Interviewer: What is the target?

Designer: The protein component of ribonuclease P from Clostridia, part of the enzyme that trims precursor tRNAs. The site combines an exposed strand edge with helices and loops rich in arginine and lysine.

Interviewer: The target sequence is: MCRPNDMQQQYRIRKNGQFRYVYRKGKGAGGQLMGLTYLRSGRMQVGFSVSKKVGNAVVRNRVKRRMREYFRLRMPQLRTGQYVFTARPAAAQADYHTLARDMEALLKRLGLHKPLL

The starting 92-residue minibinder is: MTIEERLVRLLKSNGFDIEYHPLDVDEDDPNVRPGLIQIKSEEAGRAAFALARRFRRRMRRRGKKIEVIYRFDEFTGTATIYVEVEEEEEEQ

Backbone model:
């Protein structure tokens, strides 16, 4: 069985300068639990960040894992490009379904689903 | 005091009601410190960004690697200044 981390390595944003570049050139939307910045690109890449005010490392890693899992499930239906999600402190107390709903709303607001047909 | 903490203090001392969020980023470089400064007003956010850009220019003249990037989200009414500071590790 493929582990979630194995697939995400191909799509991870790995350079700090790349996060800065996406923030500078991309377009963003904010929600109750997180923000999303998107920059159109021929490659699919995703990065996750969490406010340190979310909690300790265990709590922050749990929030990041939940965001990664949701994004991975949605990725086949999304436009290629560079995605940066940034979780706010409120994300620490959200269950998975609430977090997923917020992420989906951000994707929809930015029009990031591939066209049907 | 870190460079980004000096910027936050400068903004607060100038009357901006800000929240500062240092960020935990996947695959982070320990020498790079990203953060978000958030203000619930577009007008205040633009004024704070102008001051942040002057601060950035002063720091860069002293050889510091700092960047500030402004964004406003009209849906949430939140101005965000992305701050990134990069420092090289000093040899002992």

How does it sit?

Designer: Binder Pro22, Asp24 and Asp26 pair through their backbones with target Lys52, Val50 and Phe48, while its sheet covers target Arg20, Tyr23 and Arg24. All structures and outcomes here are computed predictions, unverified by measurement.

Interviewer: Suppose the binder carries Tyr20Pro/Glu27Leu. Would it bind more poorly?

Designer: Yes, far more poorly, the prediction says, with no reliable pose. Binder Tyr20 made a backbone hydrogen bond to target Lys53, while Glu27 only grazed the target. Proline lacks an amide hydrogen and may disrupt the strand, though neither mutation is isolated.

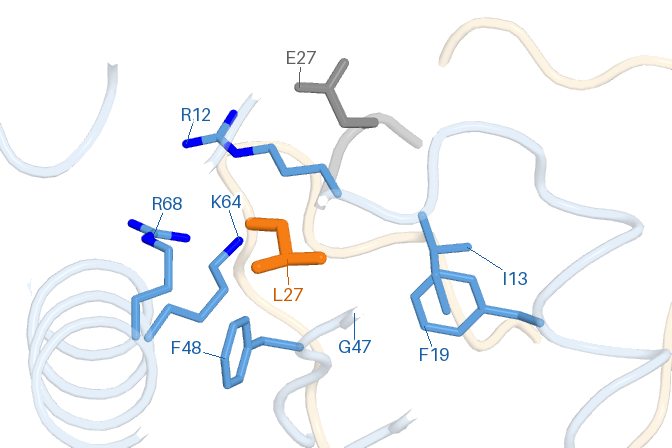
Glu27Leu overlaid on the starting pose near target Arg12, Ile13 and Phe19, with the old side chain gray, the new orange and target residues blue. Here and below, any dashes link polar atoms that lie close in one sampled model; the text counts only contacts that most of the models share.

Interviewer: How would you classify the effect of Tyr20Glu/Val25Leu/Arg71Lys on binding?

Designer: About unchanged, as modelled, so the start remains the running best. Binder Glu20 keeps the backbone bond to target Lys53 and adds a salt bridge, and Leu25 packs as valine did. Binder Lys71 trades target Tyr23 and Thr37 for Arg24 and Gly26.

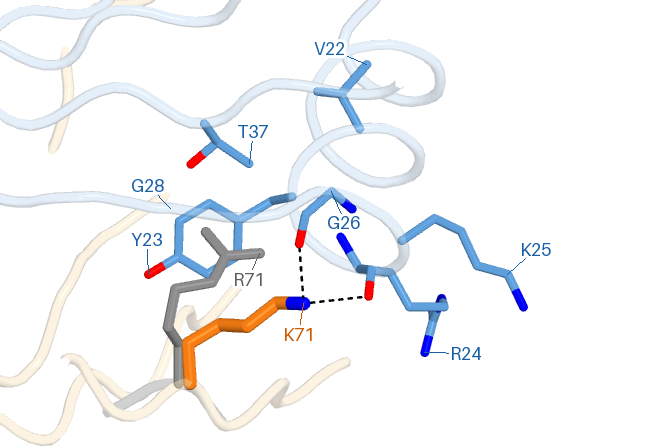
Arg71Lys beside target Tyr23, Arg24, Gly26 and Thr37.

Interviewer: Does Leu23Val/Asp24Tyr/Gln38Asn improve recognition?

Designer: No, predicted recognition worsens sharply, and no convincing complex forms. Binder Leu23 lay against target Thr86, and Gln38 hardly touched anything. Binder Asp24 formed salt bridges with target Arg60 and Lys64, which neutral tyrosine cannot, a plausible cause.

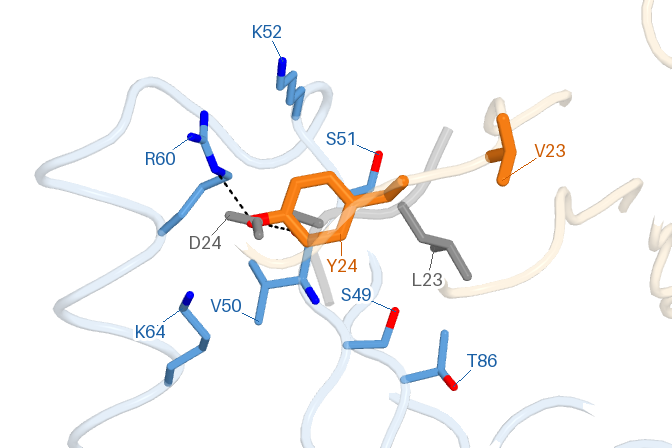
Asp24Tyr and Leu23Val near target Val50, Arg60, Lys64 and Thr86.

Interviewer: With Tyr20Pro/Phe75Tyr, would it be a poorer binder?

Designer: Yes, much poorer in the model, again without a dependable pose. Binder Phe75 rested on target Arg109, and tyrosine keeps that ring, so suspicion falls on the recurring proline.

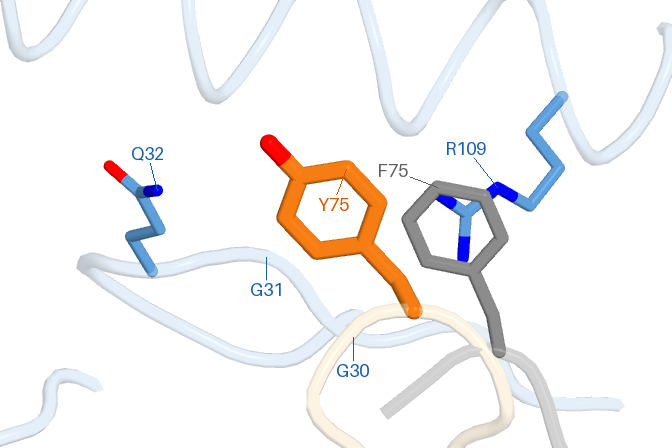
Phe75Tyr near target Gly30 and Arg109.

Interviewer: Is binding increased, decreased or unchanged by Glu27Leu/Arg53Glu/Phe75Tyr?

Designer: Increased, by prediction, and this becomes the running best. Binder Leu27 packs against target Arg14 and Asn16, which glutamate only brushed. Binder Asp28 gains a backbone bond with target Arg14 and a salt bridge with Lys15, although Asp26 loses its pairing with Phe48. Binder Tyr75 stays on target Arg109, and Glu53 has no steady contact but may suit a positive target. Credit cannot be divided, but proline now looks more responsible for those earlier losses.

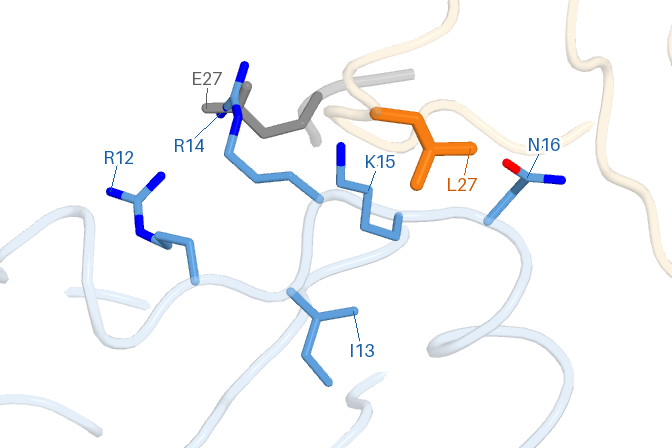
Glu27Leu beside target Arg14, Lys15 and Asn16.

Interviewer: Does Val25His/Leu36Tyr help it recognize the target?

Designer: No, computed recognition is far worse. Binder His25 retains valine's contacts with target Phe19 and Ser49, adding a hydrogen bond. But binder position 36 leaves target Tyr23, and Asp28 loses its bridge to Lys15. The larger rings may fit poorly.

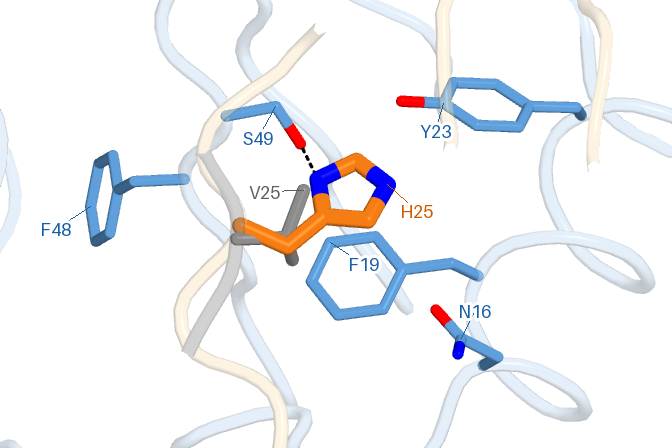
Val25His beside target Phe19 and Ser49.

Interviewer: Suppose Tyr75Leu/Tyr82Met are present. Would binding suffer?

Designer: Yes, badly, according to the prediction. Binder Leu75 still meets target Arg109, and Met82 keeps Arg20 and Tyr23 but loses Phe19. Binder Asp28's bridge to target Lys15 also goes. Flat rings may suit these surfaces better.

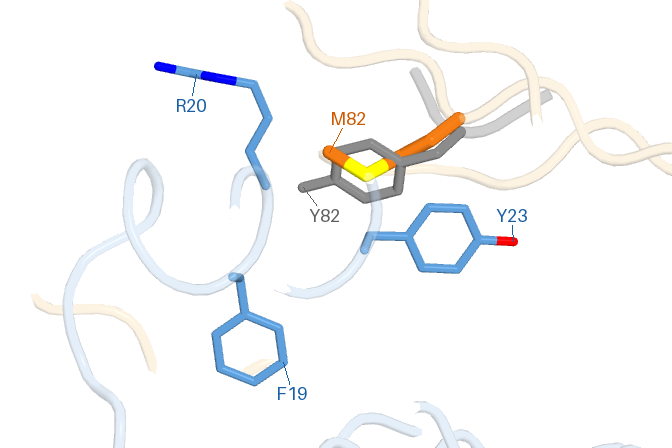
Tyr82Met beside target Phe19, Arg20 and Tyr23.

Interviewer: How would you class His21Tyr/Leu27Asn/Ile69Tyr?

Designer: Predicted binding is essentially unchanged, so nothing carries forward. Binder Tyr21 loses histidine's hydrogen bond to target Ser51 but keeps the packing, and Tyr69 covers Arg20 and Arg24 as isoleucine did. Binder Asn27 hydrogen-bonds to target Asn16 and touches Phe19, so this position apparently tolerates a polar residue.

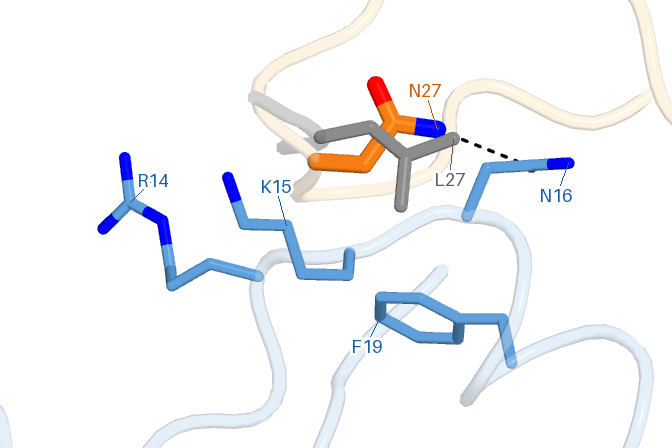
Leu27Asn beside target Asn16 and Phe19.

Interviewer: Does Arg71Met/Glu84Phe/Glu86Asn confer better recognition?

Designer: No, modelled recognition is about the same, and the running best stands. Binder Met71 gives up hydrogen bonds to the target backbone and rests on Gly28. Binder Phe84 swaps a salt bridge with target Arg20 for packing across Phe19, Arg20 and Tyr23, perhaps compensating. Binder position 86 stays peripheral.

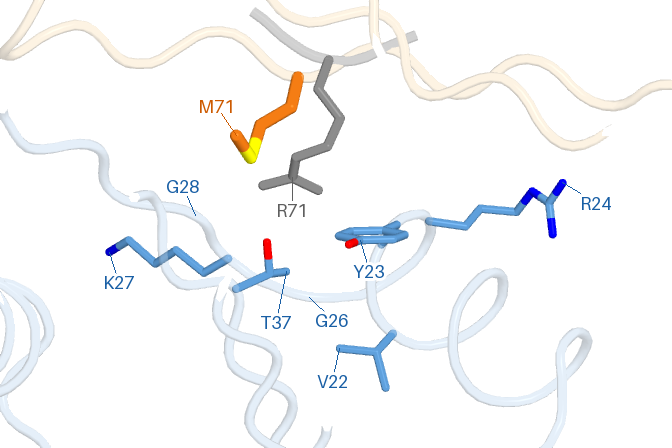
Arg71Met near target Tyr23, Gly26 and Gly28.

Interviewer: Would Pro34Leu/Arg71Lys make it a poorer binder?

Designer: No, a better one is predicted, and it becomes the running best. Binder Leu34 reaches target Phe19, where proline had no steady contact. Binder Lys71 keeps arginine's hydrogen bonds to the backbone of target Tyr23 and Gly26 and adds Arg24, suiting the exposed carbonyls at a helix end. Lysine appeared earlier without a net gain, so leucine may matter, but neither is isolated.

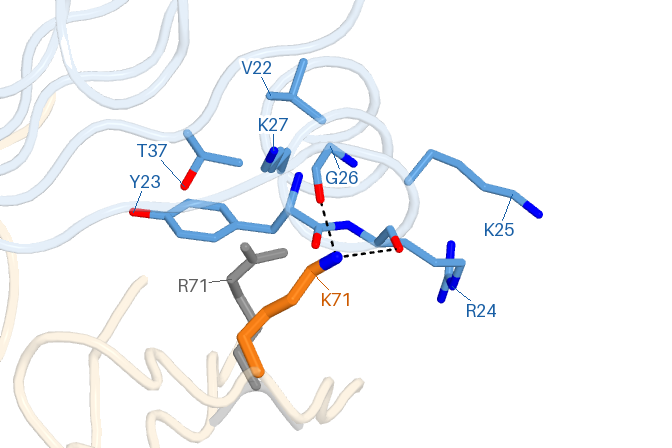
Arg71Lys beside target Tyr23, Arg24 and Gly26.

Interviewer: Where does Tyr20Asp/Pro22Asn/Asp73Asn leave binding?

Designer: Greatly decreased in the model, with no trustworthy pose. Binder Tyr20 and Pro22 held target Lys53 and Lys52, and Asp73 bonded to the Gly30 backbone. Glutamate was tolerated at binder position 20, so charge alone seems an unlikely explanation. The paired strand may lose its shape.

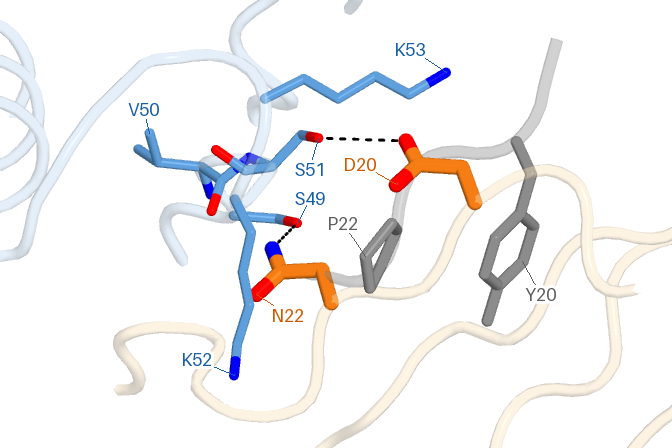
Pro22Asn and Tyr20Asp near target Ser51, Lys52 and Lys53.

Interviewer: Is recognition improved by Leu27Glu/Lys71Arg/Tyr75Phe?

Designer: No, it is predicted to fall steeply with these three starting residues restored. Binder Glu27 and Phe75 keep their predecessors' partners, but Arg71 loses target Arg24, and Asp28 loses its bridges to Arg14 and Lys15. Glutamate might unsettle that acidic binder loop.

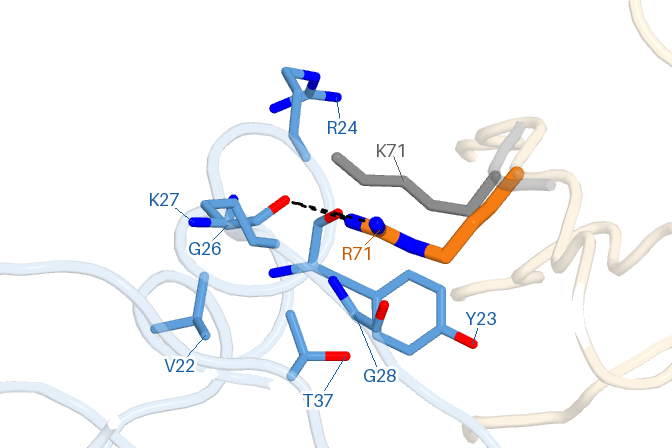
Lys71Arg near target Tyr23, Arg24 and Gly26.

Interviewer: Suppose it has His21Ala/Asp24Val/Asp26Glu. Would it bind less well?

Designer: Yes, much less well, as computed. Binder Ala21 surrenders the hydrogen bond to target Ser51 and the packing on Pro89. Binder Val24 keeps the backbone pairing but loses the bridges to target Arg60 and Lys64, while Glu26 preserves aspartate's bridges. Backbone pairing alone seems insufficient.

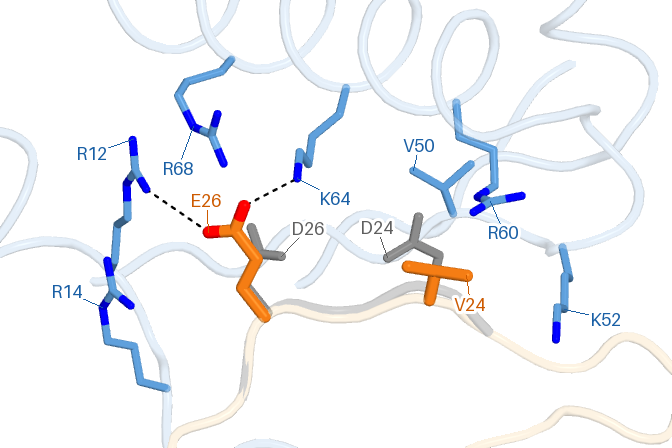
Asp24Val and Asp26Glu near target Arg12, Val50, Arg60 and Lys64.

Interviewer: How would you classify Asp26Glu/Leu27Gly?

Designer: Predicted binding is decreased. Binder Glu26 trades its bridge to target Lys64 for Arg68 and pairs with Phe48. However, binder Gly27 loses leucine's packing on target Asn16 and Phe19, and Leu34 also leaves Phe19. Glycine may loosen the loop.

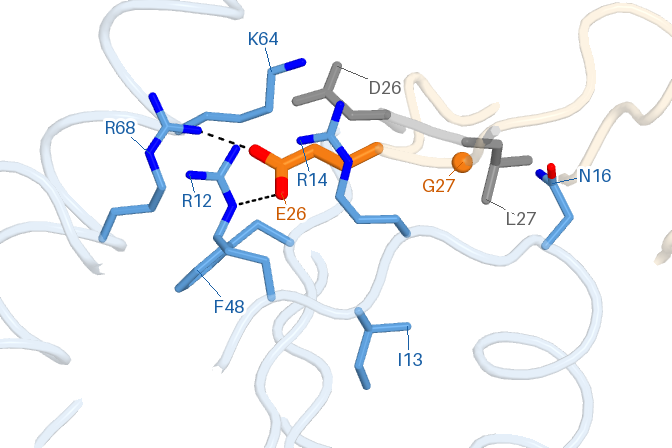
Asp26Glu and Leu27Gly near target Arg12, Asn16, Phe48 and Arg68.

Interviewer: Does Leu27Phe/Leu36Ala improve recognition?

Designer: No, modelled recognition worsens. Binder Phe27 keeps leucine's contacts and adds target Lys15, but Ala36 no longer reaches Tyr23 or Thr86. Binder Leu34 shifts from target Phe19 to Tyr23, perhaps toward the resulting gap.

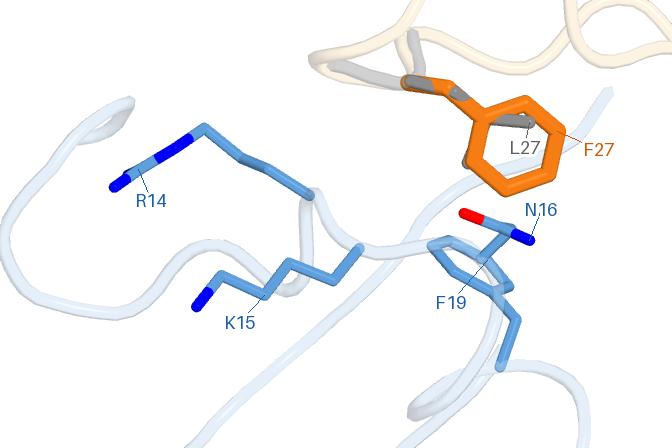
Leu27Phe beside target Lys15, Asn16 and Phe19.

Interviewer: Would Leu23Pro/Leu34Ala weaken binding?

Designer: Yes, severely, the prediction says, leaving no credible pose. Binder Leu23 packed against target Ser49, and Leu34 against Phe19. Proline could distort the pairing strand, while alanine removes hydrophobic bulk.

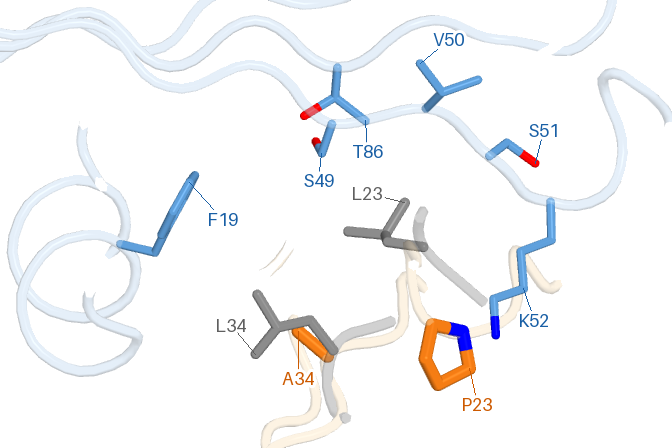
Leu23Pro and Leu34Ala overlaid on the earlier pose near target Phe19, Ser49 and Ser51.

Interviewer: Which design is best overall?

Designer: The one carrying Glu27Leu/Pro34Leu/Arg53Glu/Arg71Lys/Phe75Tyr, with a confidently modelled interface and better predicted binding than the start. Its sequence is: MTIEERLVRLLKSNGFDIEYHPLDVDLDDPNVRLGLIQIKSEEAGRAAFALAERFRRRMRRRGKKIEVIYKFDEYTGTATIYVEVEEEEEEQ

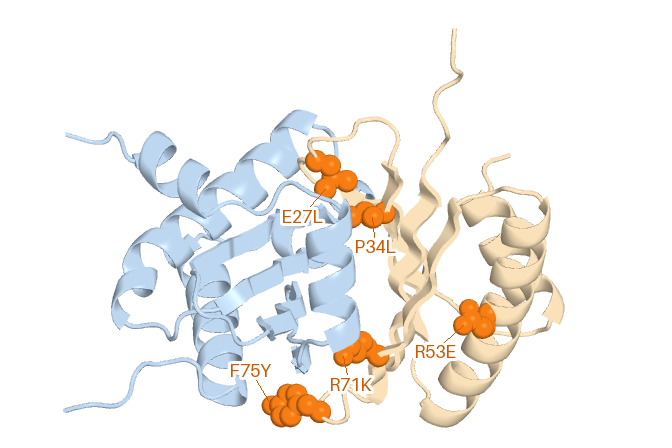
The final complex, target pale blue and binder pale orange, with side chains that differ from the start as orange spheres.

Interviewer: What does this target want from a binder?

Designer: The predictions favor an intact strand at binder positions 20 to 24, running along target Val50 to Lys53 and keeping Pro22 and a ring at 21. They favor acids at binder positions 24, 26 and 28, facing target Arg60, Lys64, Arg12, Arg14 and Lys15.

Around target Phe19 and Tyr23, they favor medium hydrophobic side chains at binder positions 25, 34 and 36, leucine or asparagine at 27, and tyrosine at 82. Binder Lys71 suits the target's helix end, and Tyr75 suits target Arg109.

Since mutations always come in groups, the cautions are inferences: avoid proline at binder positions 20 or 23, removing the charge at 24, glycine at 27, and shrinking the leucines at 34 and 36.